# Shaping a minibinder against a helix-turn-helix protein

The target is a helix-turn-helix DNA binding domain protein from Bclasvirinae: MVTRPSSTGPGAPPRRGHPHHNPEENTMSADLPVIHPNGPLPAVMAPRTPTPPLSPPEYTHGLGEVIRAHRLFIGLSQRDMAARLNRDRRDYQRIESGRDACPPGLLGAVEDLADQFAHEVEMVLDEADRRDPEDGPLPLAVVTDGNAADEWLRLVAGRAAVEATDGHPISLHVTDSHKPAQVG

The starting design is a 94-residue minibinder: MERIPPAYSDDYDLVYLYIFIYSRLRRELAGVPESGVREIARRAVEAESGAEFLESYVDGDYYILRFRAGDERFLVRIDRRNTRRIRVKRIEDD

Modelled complex:
């Protein structure tokens, strides 16, 4: 069973789905900061002050499907996703399924992991594009032992191989390690 | 915790080396003050790759570090305002 997302979106930013709705506060006689022409930026340009410590951290409902979409975009199992997020697997599964609310910071970490994956795929594609096509496809070793680090590189190499242009193909070779073959 | 990667003369796959460098830099530059970024980055690249450091400089919003690995040269570009924005890329000799 293949769990990888099939869609790829070169050229479009992957993070268009940010919540953009500004909260409507009661701003009767608001203390709006004034931007100084040549001075430092006012505090309004700085990150918002954290909420008071009298309440628990804010959790957000409804993010499980977006989190799942990022995981499937990378192609990670729930086990490996939870491990990369430094979370218990069962806790992660409840969040992804929508049973539990998403804790603060988790969506950002999920987005960051997907950004890292996409950038590593781009690095492979850039190397394939640089290679002289007369030298044949860019050969990439993949290790299929199920180790989490090997699975990550297998996903990166696999995504790049699928996305590679016909003019700059990539070939995948199963091996015991990522070390290139010795010359001679 | 330091690892010495295999020698480049053994036909090590350079794109995986660049990915390992990128991943290490993302990890090691987190929380580093601006005055330490170039030195930490240099040491991280040397430790991950064994590459020879050539030079570093500031180019606008970026720190640039140049290295040699066997017959290949590469650079590391780090956004000074967001050190998670890192590029590792092959370069040709000038």
């Amino acid at each position: 069973m293949v769990t990888r997302p099939s869609s790829t979106g070169p050229g479009a930013p992957p993070r268009r789905g940010h919540p953009h709705h500004n909260p409507e506060e009661n701003t009767m006689s608001a203390d709006l900061p004034v931007i100084h022409p040549n001075g430092p930026l006012p505090a309004v340009m700085a990150p918002r002050t954290p909420t008071p410590p009298l309440s628990p951290p804010e959790y957000t409902h409804g993010l499980g499907e977006v989190i799942r979409a990022h995981r499937l975009f990378i192609g990670l199992s729930q086990r490996d996703m939870a491990a990369r997020l430094n979370r218990d697997r069962r806790d992660y599964q409840r969040i992804e399924s929508g049973r539990d609310a998403c804790p603060p910071g988790l969506l950002g970490a999920v987005e960051d992991l997907a950004d890292q994956f996409a950038h590593e795929v781009e690095m492979v594609l850039d190397e394939a594009d640089r290679r002289d096509p007369e030298d044949g496809p860019l050969p990439l070793a993949v290790v299929t032992d199920g180790n989490a680090a090997d699975e990550w590189l297998r996903l990166v190499a696999g995504r790049a191989a699928v996305e590679a242009t016909d003019g700059h193909p990539i070939s995948l070779h199963v091996t015991d390690s990522h070390k290139p073959a010795q010359v001679g | 915790m330091e690892r010495i990667p295999p020698a480049y003369s053994d036909d090590y796959d350079l794109v995986y080396l660049y990915i390992f460098i990128y991943s290490r830099l993302r990890r090691e530059l987190a929380g580093v003050p601006e005055s330490g970024v170039r030195e930490i980055a240099r040491r991280a690249v040397e430790a991950e790759s064994g590459a020879e450091f050539l030079e570093s400089y500031v180019d606008g919003d970026y720190y640039i570090l140049r290295f040699r690995a066997g017959d290949e040269r590469f650079l590391v570009r780090i956004d000074r305002r967001n050190t998670r924005r890192i590029r590792v890329k092959r370069i040709e000799d000038d």

The target's site combines a helical stretch from Asp112 to Arg130, rich in charged side chains, with a greasier patch around Leu140, Ala141 and Leu153. The binder meets it chiefly with its first helix and fourth strand. All structures and changes in binding described here are computed, and none has been checked by experiment. Each step is compared with the working design, the best one up to that point.

## 1. Position 26

Swapping arginine 26 to threonine is predicted to weaken binding greatly. Arg26, in the binder's first helix, forms a salt bridge with the target's Asp112 and lies against its Gln116. The variant cannot be placed on the target reliably, probably because a short, neutral threonine supplies neither the reach nor the charge. Arginine stays.

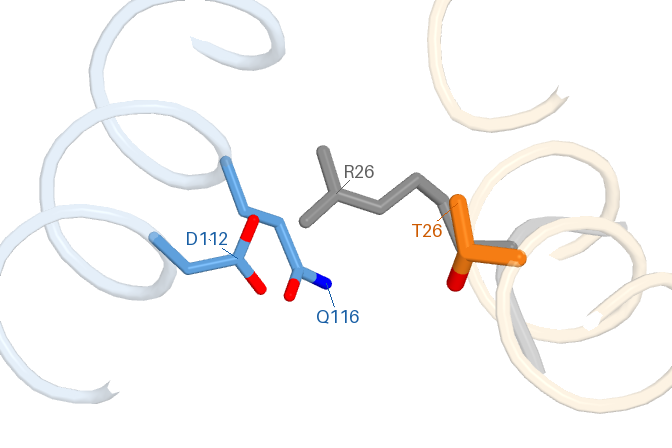
Arginine 26 to threonine, laid onto the earlier pose near Asp112 and Gln116, with the old side chain gray, the new one orange and target residues blue. In every panel, a dashed line is a polar contact in that particular model; some don't hold up in repeat predictions, and the text doesn't count them.

## 2. Positions 4, 20 and 48

With isoleucine 4 to valine, phenylalanine 20 to glutamine and glutamate 48 to serine, predicted affinity is higher. Val4, in a loop, only grazes the target's Val183, and position 48, in the second helix, makes no lasting contact before or after. Gln20 gives up the phenylalanine's contact with the target's Leu153.

As the binder shifts, its Tyr16 reaches Leu153 and its Asp13 hydrogen-bonds to the backbone of the target's Ala141, while its Tyr12 leaves the target's Pro180. This reseating may explain the gain, though no single swap can be credited. All three enter the working design.

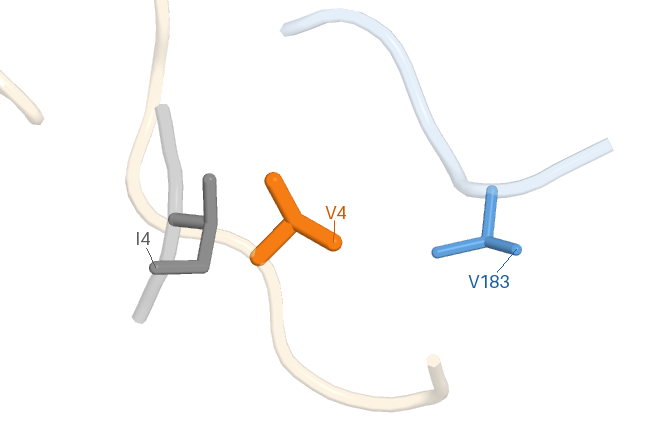
Isoleucine 4 to valine, beside the target's Val183.

## 3. Positions 4, 16 and 22

Changing valine 4 to isoleucine, tyrosine 16 to phenylalanine and tyrosine 22 to arginine gives a much poorer predicted binder, with no dependable pose. Both tyrosines belong to the first helix. Tyr16 touches the target's Leu140, Leu153 and His178 and hydrogen-bonds to its Ala141 backbone, while Tyr22 rests against its Gln116, His119, Glu120 and Met123.

Phenylalanine lacks the hydroxyl, and arginine lacks the aromatic ring. Either loss could be responsible, and the swaps are dropped.

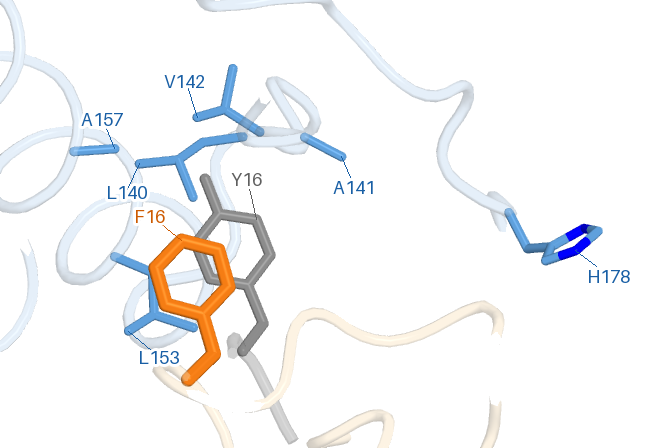
Tyrosine 16 to phenylalanine, with target residues including Leu140, Ala141 and Leu153.

## 4. Position 87

The swap of arginine 87 to glutamate is predicted to strengthen binding. Arg87, on the fourth strand, leans on the target's His119 and hydrogen-bonds to it, whereas Glu87 has no steady partner in the shifted pose. Losing a contact does not explain a gain, although the arginine is evidently dispensable in the model. Glu87 joins the working design.

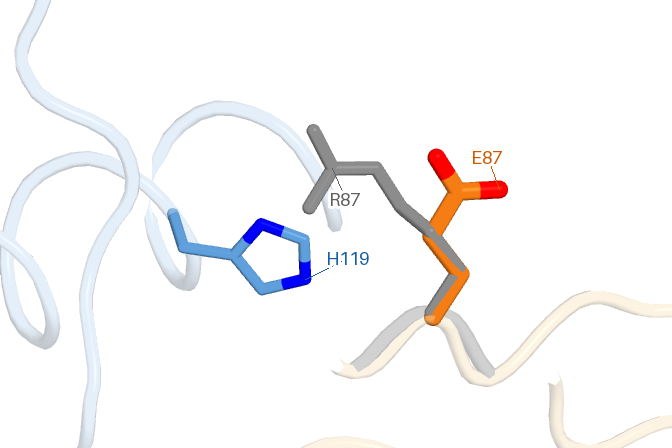
Arginine 87 to glutamate near the target's His119, with the old binder laid onto the new pose.

## 5. Position 82

Predicted affinity is about the same after changing asparagine 82 to aspartate. The pose shifts, but neither loop residue engages the target consistently, so the added charge appears to matter little. Asn82 is retained.

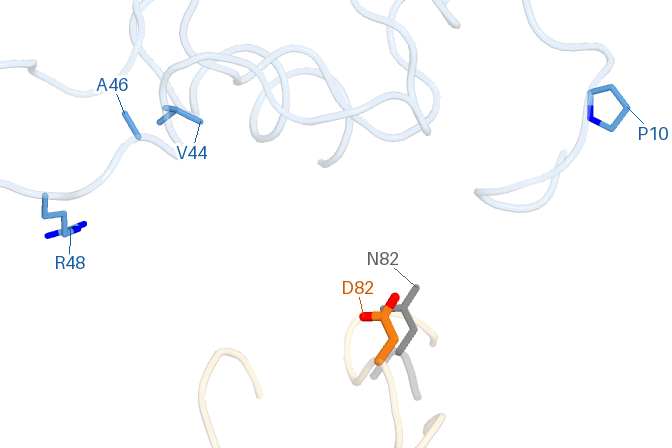
Asparagine 82 to aspartate, with the target's Pro10, Val44, Ala46 and Arg48.

## 6. Positions 16, 18 and 82

A variant with tyrosine 16 to methionine, tyrosine 18 to valine and asparagine 82 to tyrosine scores far below the working design. Met16 touches the target's Leu140 and Ala157 but loses the hydrogen bond to Ala141. Position 18 only brushes the target's Met123 either way, and position 82 remains free.

The binder adopts a different pose, suggesting that hydrophobic contact at position 16 may be insufficient to hold it in register. None of the swaps is kept.

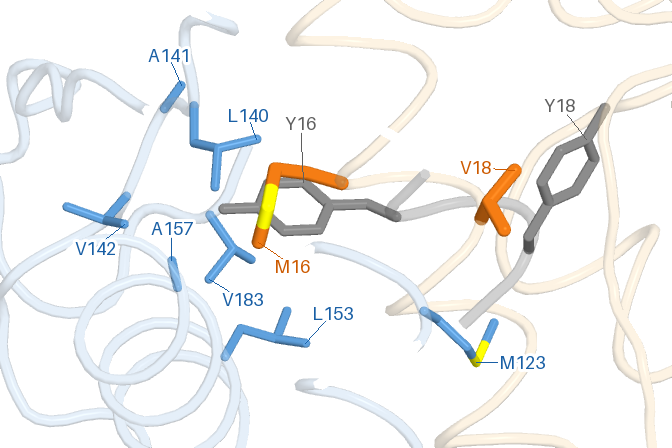
Tyrosine 16 to methionine and tyrosine 18 to valine, with target residues including Met123, Leu140, Ala141 and Ala157.

## 7. Positions 16, 82 and 92

Combining tyrosine 16 to leucine, asparagine 82 to aspartate and glutamate 92 to alanine is expected to make a weaker binder. Leu16 meets the target's His178 in place of Leu140 and Ala141, and cannot form the tyrosine's hydrogen bond. Ala92, in the closing loop, loses a salt bridge to the target's Arg130, and the binder's Arg26 slips off Gln116.

Since Asp82 made little difference alone, the other two swaps are likelier causes. The working design stands.

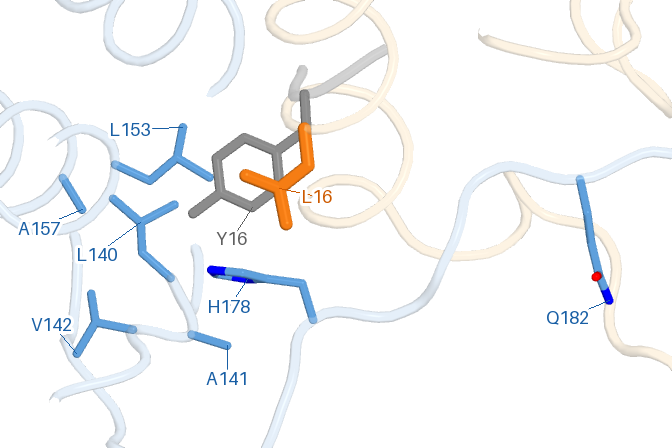
Tyrosine 16 to leucine, with target residues including Leu140, Ala141 and His178.

## 8. Positions 16, 27 and 75

After tyrosine 16 to asparagine, arginine 27 to glutamate and leucine 75 to aspartate, predicted affinity is much lower. The binder sits differently, and Asn16 holds no lasting contact. Although polar, it is probably too short to stand in for tyrosine.

Positions 27 and 75 have no steady target partner in either design, but replacing a strand leucine with aspartate could also disturb the binder's fold. The variant is set aside.

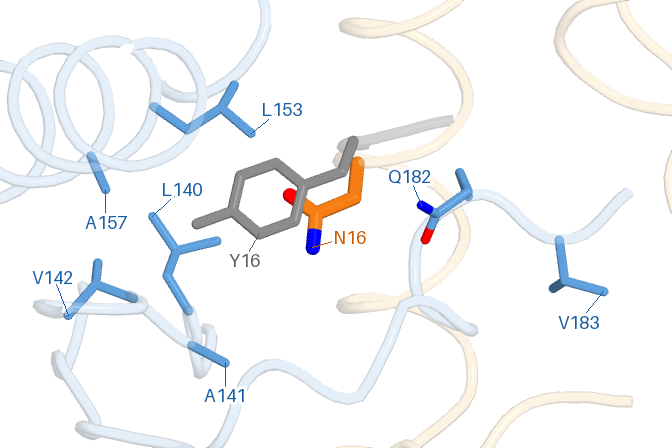
Tyrosine 16 to asparagine, with target residues including Leu140, Ala141 and Leu153.

## 9. Position 81

Swapping arginine 81 to proline leaves predicted binding essentially unchanged. Neither residue keeps hold of the target, and the loop seems to tolerate proline's restricted backbone, with a shift in pose. Arg81 stays.

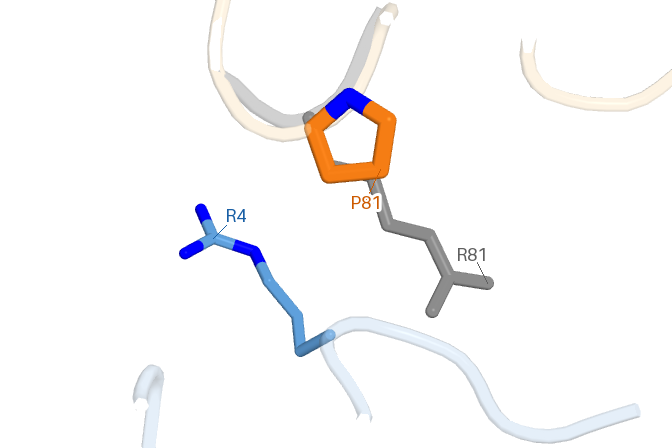
Arginine 81 to proline, with the target's Arg4 and the old binder laid onto the new pose.

## 10. Positions 19, 23 and 62

Together, isoleucine 19 to methionine, serine 23 to glutamate and tyrosine 62 to phenylalanine give a poorer predicted binder. In the first helix, Met19 preserves contact with the target's Glu120 and Met123 and extends to Leu153 and Val156. Where serine hardly touched, Glu23 forms a salt bridge with the target's Arg84 and hydrogen bonds to its Gln116 and Trp152. Position 62, on the second strand, stays uninvolved.

However, Glu23 lies near the like-charged Glu120, and the binder's Tyr16 loses Leu140. Repulsion and displacement may outweigh the added contacts. The swaps are not adopted.

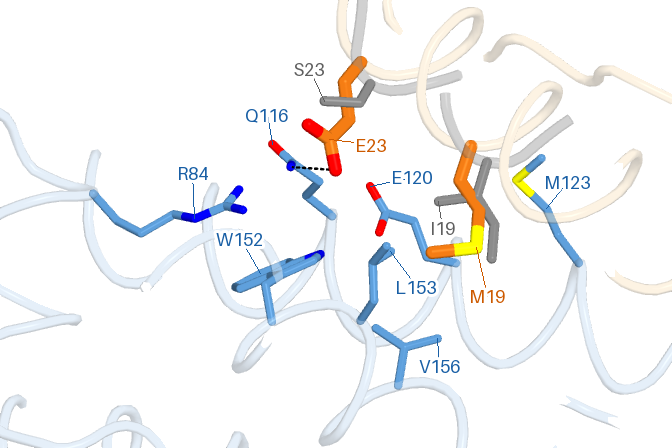
Isoleucine 19 to methionine and serine 23 to glutamate, with target residues including Arg84, Gln116, Glu120 and Met123.

## 11. Positions 26, 84 and 92

The set of arginine 26 to alanine, arginine 84 to lysine and glutamate 92 to methionine is predicted to weaken binding. Ala26 forfeits the salt bridge and backbone hydrogen bond to the target's Asp112, along with the Gln116 contact. The binder's loop residue Lys84 still pairs with Asp112, as arginine did.

Met92 lets go of the target's Arg130, and the binder's Arg90 no longer rests against it. Step 1 makes the loss of Arg26 a plausible main cause. All three original residues remain.

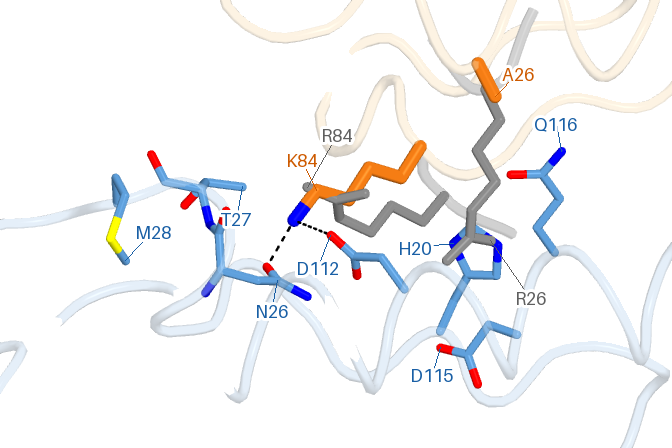
Arginine 84 to lysine and arginine 26 to alanine, with target residues including Asp112, Asp115 and Gln116.

## 12. Positions 1, 55 and 65

With methionine 1 to leucine, glutamate 55 to glutamine and leucine 65 to isoleucine, the design scores below the working design. None of these positions, at the chain's start and in the first two strands, steadily touches the target, so any effect is presumably indirect.

In the shifted pose, the binder's Tyr18 gains the target's Met123 and Glu127, and its Arg26 gains Asp115. Meanwhile its Val15 leaves Val124 and its Tyr16 leaves Leu140, perhaps a poor exchange. The swaps are discarded.

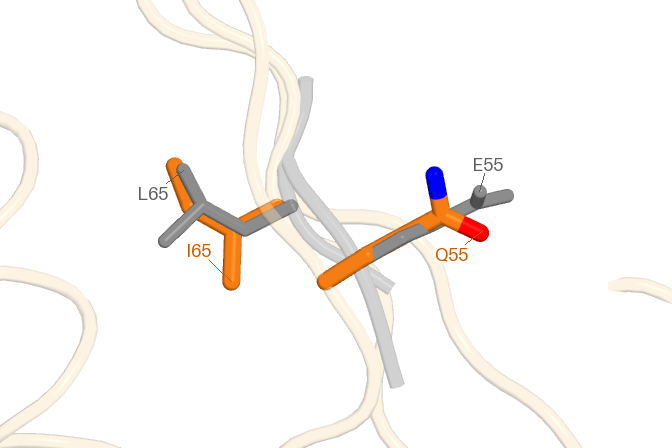
Glutamate 55 to glutamine and leucine 65 to isoleucine, with the old binder laid onto the new pose and no target residue near enough to draw.

## 13. Positions 16, 22 and 55

Changing tyrosine 16 to phenylalanine, tyrosine 22 to glutamine and glutamate 55 to isoleucine is expected to give a far weaker binder. Phe16 nestles among the target's Leu140, Leu153, Ala157 and His178 but lacks the Ala141 hydrogen bond. Gln22 replaces the ring's broad contact with a hydrogen bond to the target's His119. Position 55 remains uninvolved.

Although the binder's Val15 gains Met123, its Arg26 loses Gln116 and the Asp112 backbone, and its Ile86 loses a backbone hydrogen bond to His119. The tyrosines may therefore help position other contacts, and the working design is unchanged.

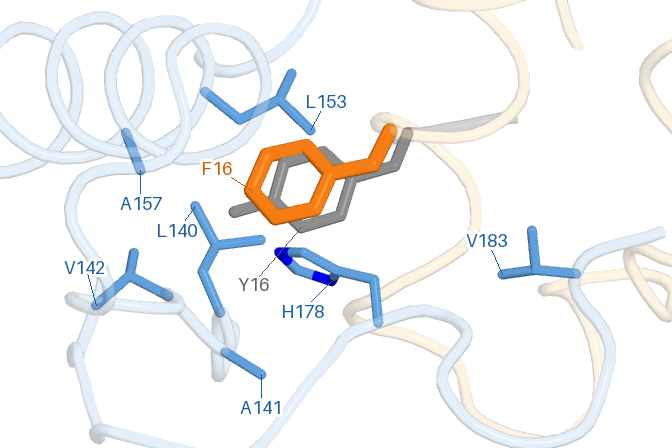
Tyrosine 16 to phenylalanine, with target residues including Leu140, Ala141, Leu153, Ala157 and His178.

## 14. Positions 15, 22 and 55

Predicted affinity is far lower with valine 15 to isoleucine, tyrosine 22 to arginine and glutamate 55 to asparagine. The binder takes another pose, in which its first-helix Ile15 meets the target's Ala69 instead of Val124 and Glu127. Arg22 abandons the surface around Met123 for salt bridges to the target's Glu111 and Asp115 and a hydrogen bond to His70. Position 55 still has no partner.

These polar contacts apparently cannot replace the original fit, and nothing is carried forward.

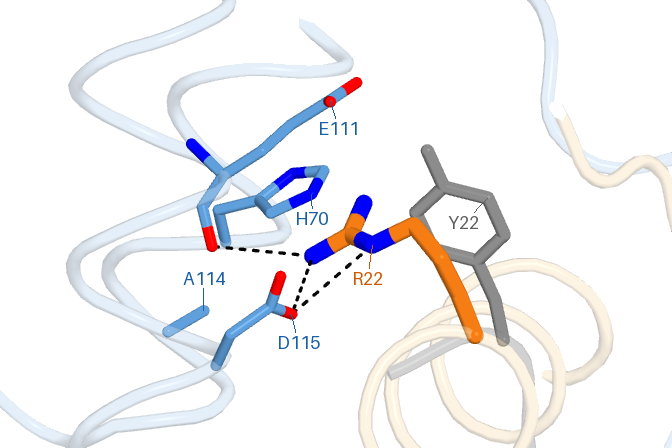
Tyrosine 22 to arginine near the target's His70, Glu111, Ala114 and Asp115, with the old binder laid onto the new pose.

## 15. Position 63

The swap of tyrosine 63 to isoleucine scores level with the working design. The pose shifts, but this second-strand position has no steady target contact with either residue, and both suit a strand. Tyr63 is kept.

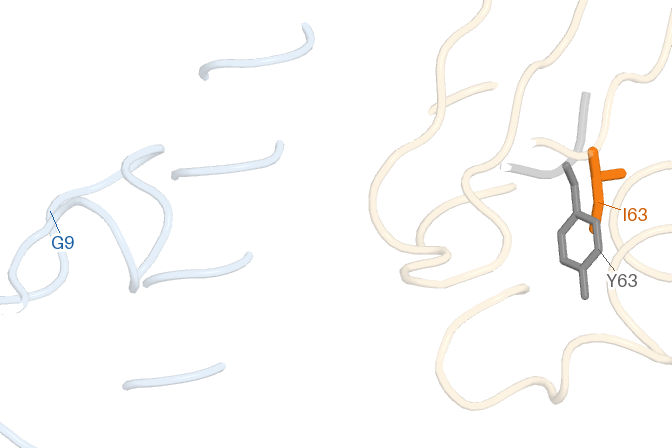
Tyrosine 63 to isoleucine, with the target's Gly9.

## 16. Position 92

Changing glutamate 92 to glutamine has little effect on predicted affinity. The salt bridge to the target's Arg130 dwindles to a glancing touch as the pose shifts. That charge pair thus seems to contribute little, pointing to other swaps as the main causes in steps 7 and 11. Glu92 stays.

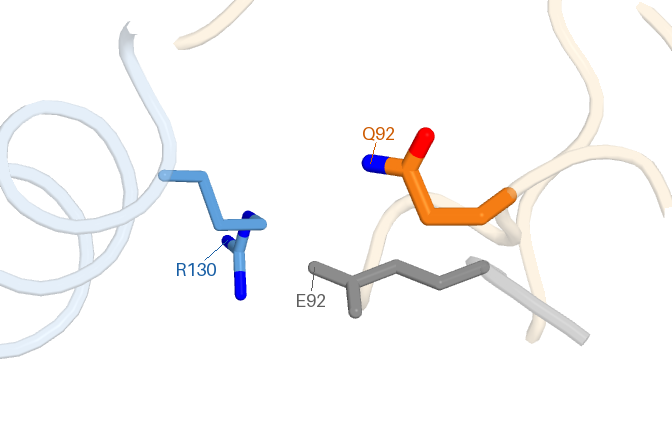
Glutamate 92 to glutamine, beside the target's Arg130.

## What the target wants

The best design overall comes from step 4 and carries Val4, Gln20, Ser48 and Glu87: MERVPPAYSDDYDLVYLYIQIYSRLRRELAGVPESGVREIARRAVEASSGAEFLESYVDGDYYILRFRAGDERFLVRIDRRNTRRIEVKRIEDD

It is a far better predicted binder than the starting design, and its interface is modelled with confidence.

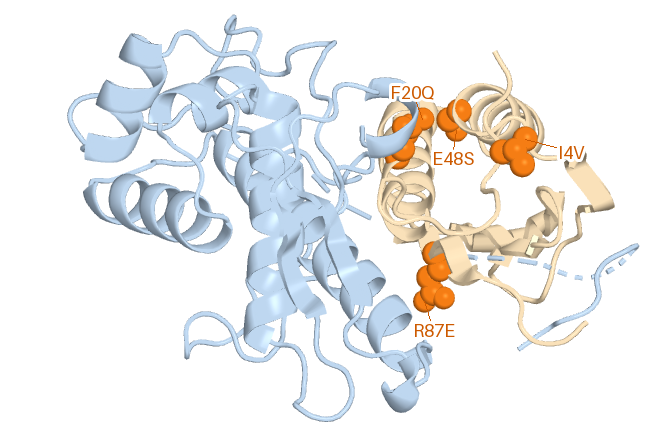
The final complex, with the target pale blue, the binder pale orange and side chains that differ from the start as orange spheres.

The predictions favor a first helix with tyrosine at 16, to touch the target's Leu140 and hydrogen-bond to its Ala141 backbone, and tyrosine at 22, to cover Gln116, His119, Glu120 and Met123. Every variant replacing either fares worse, though always alongside other swaps. The binder's compact, hydrophobic Val15 and Ile19 fill in against the target's Val124, Glu127, Glu120 and Met123.

The clearest preference is for a long, positive arginine at binder position 26, facing the target's Asp112, with the binder's Arg84 alongside. On the fourth strand, the Ile86 backbone bonds to the target's His119, Arg90 pairs with its Glu127, and glutamate is preferred to arginine at 87. Binder positions 63, 81, 82 and 92 tolerate the single swaps tried.

The models argue against shortening Arg26, replacing either interface tyrosine and, more tentatively, placing an acid beside the target's Glu120 or adding contacts that draw the binder's Tyr16 away from Leu140.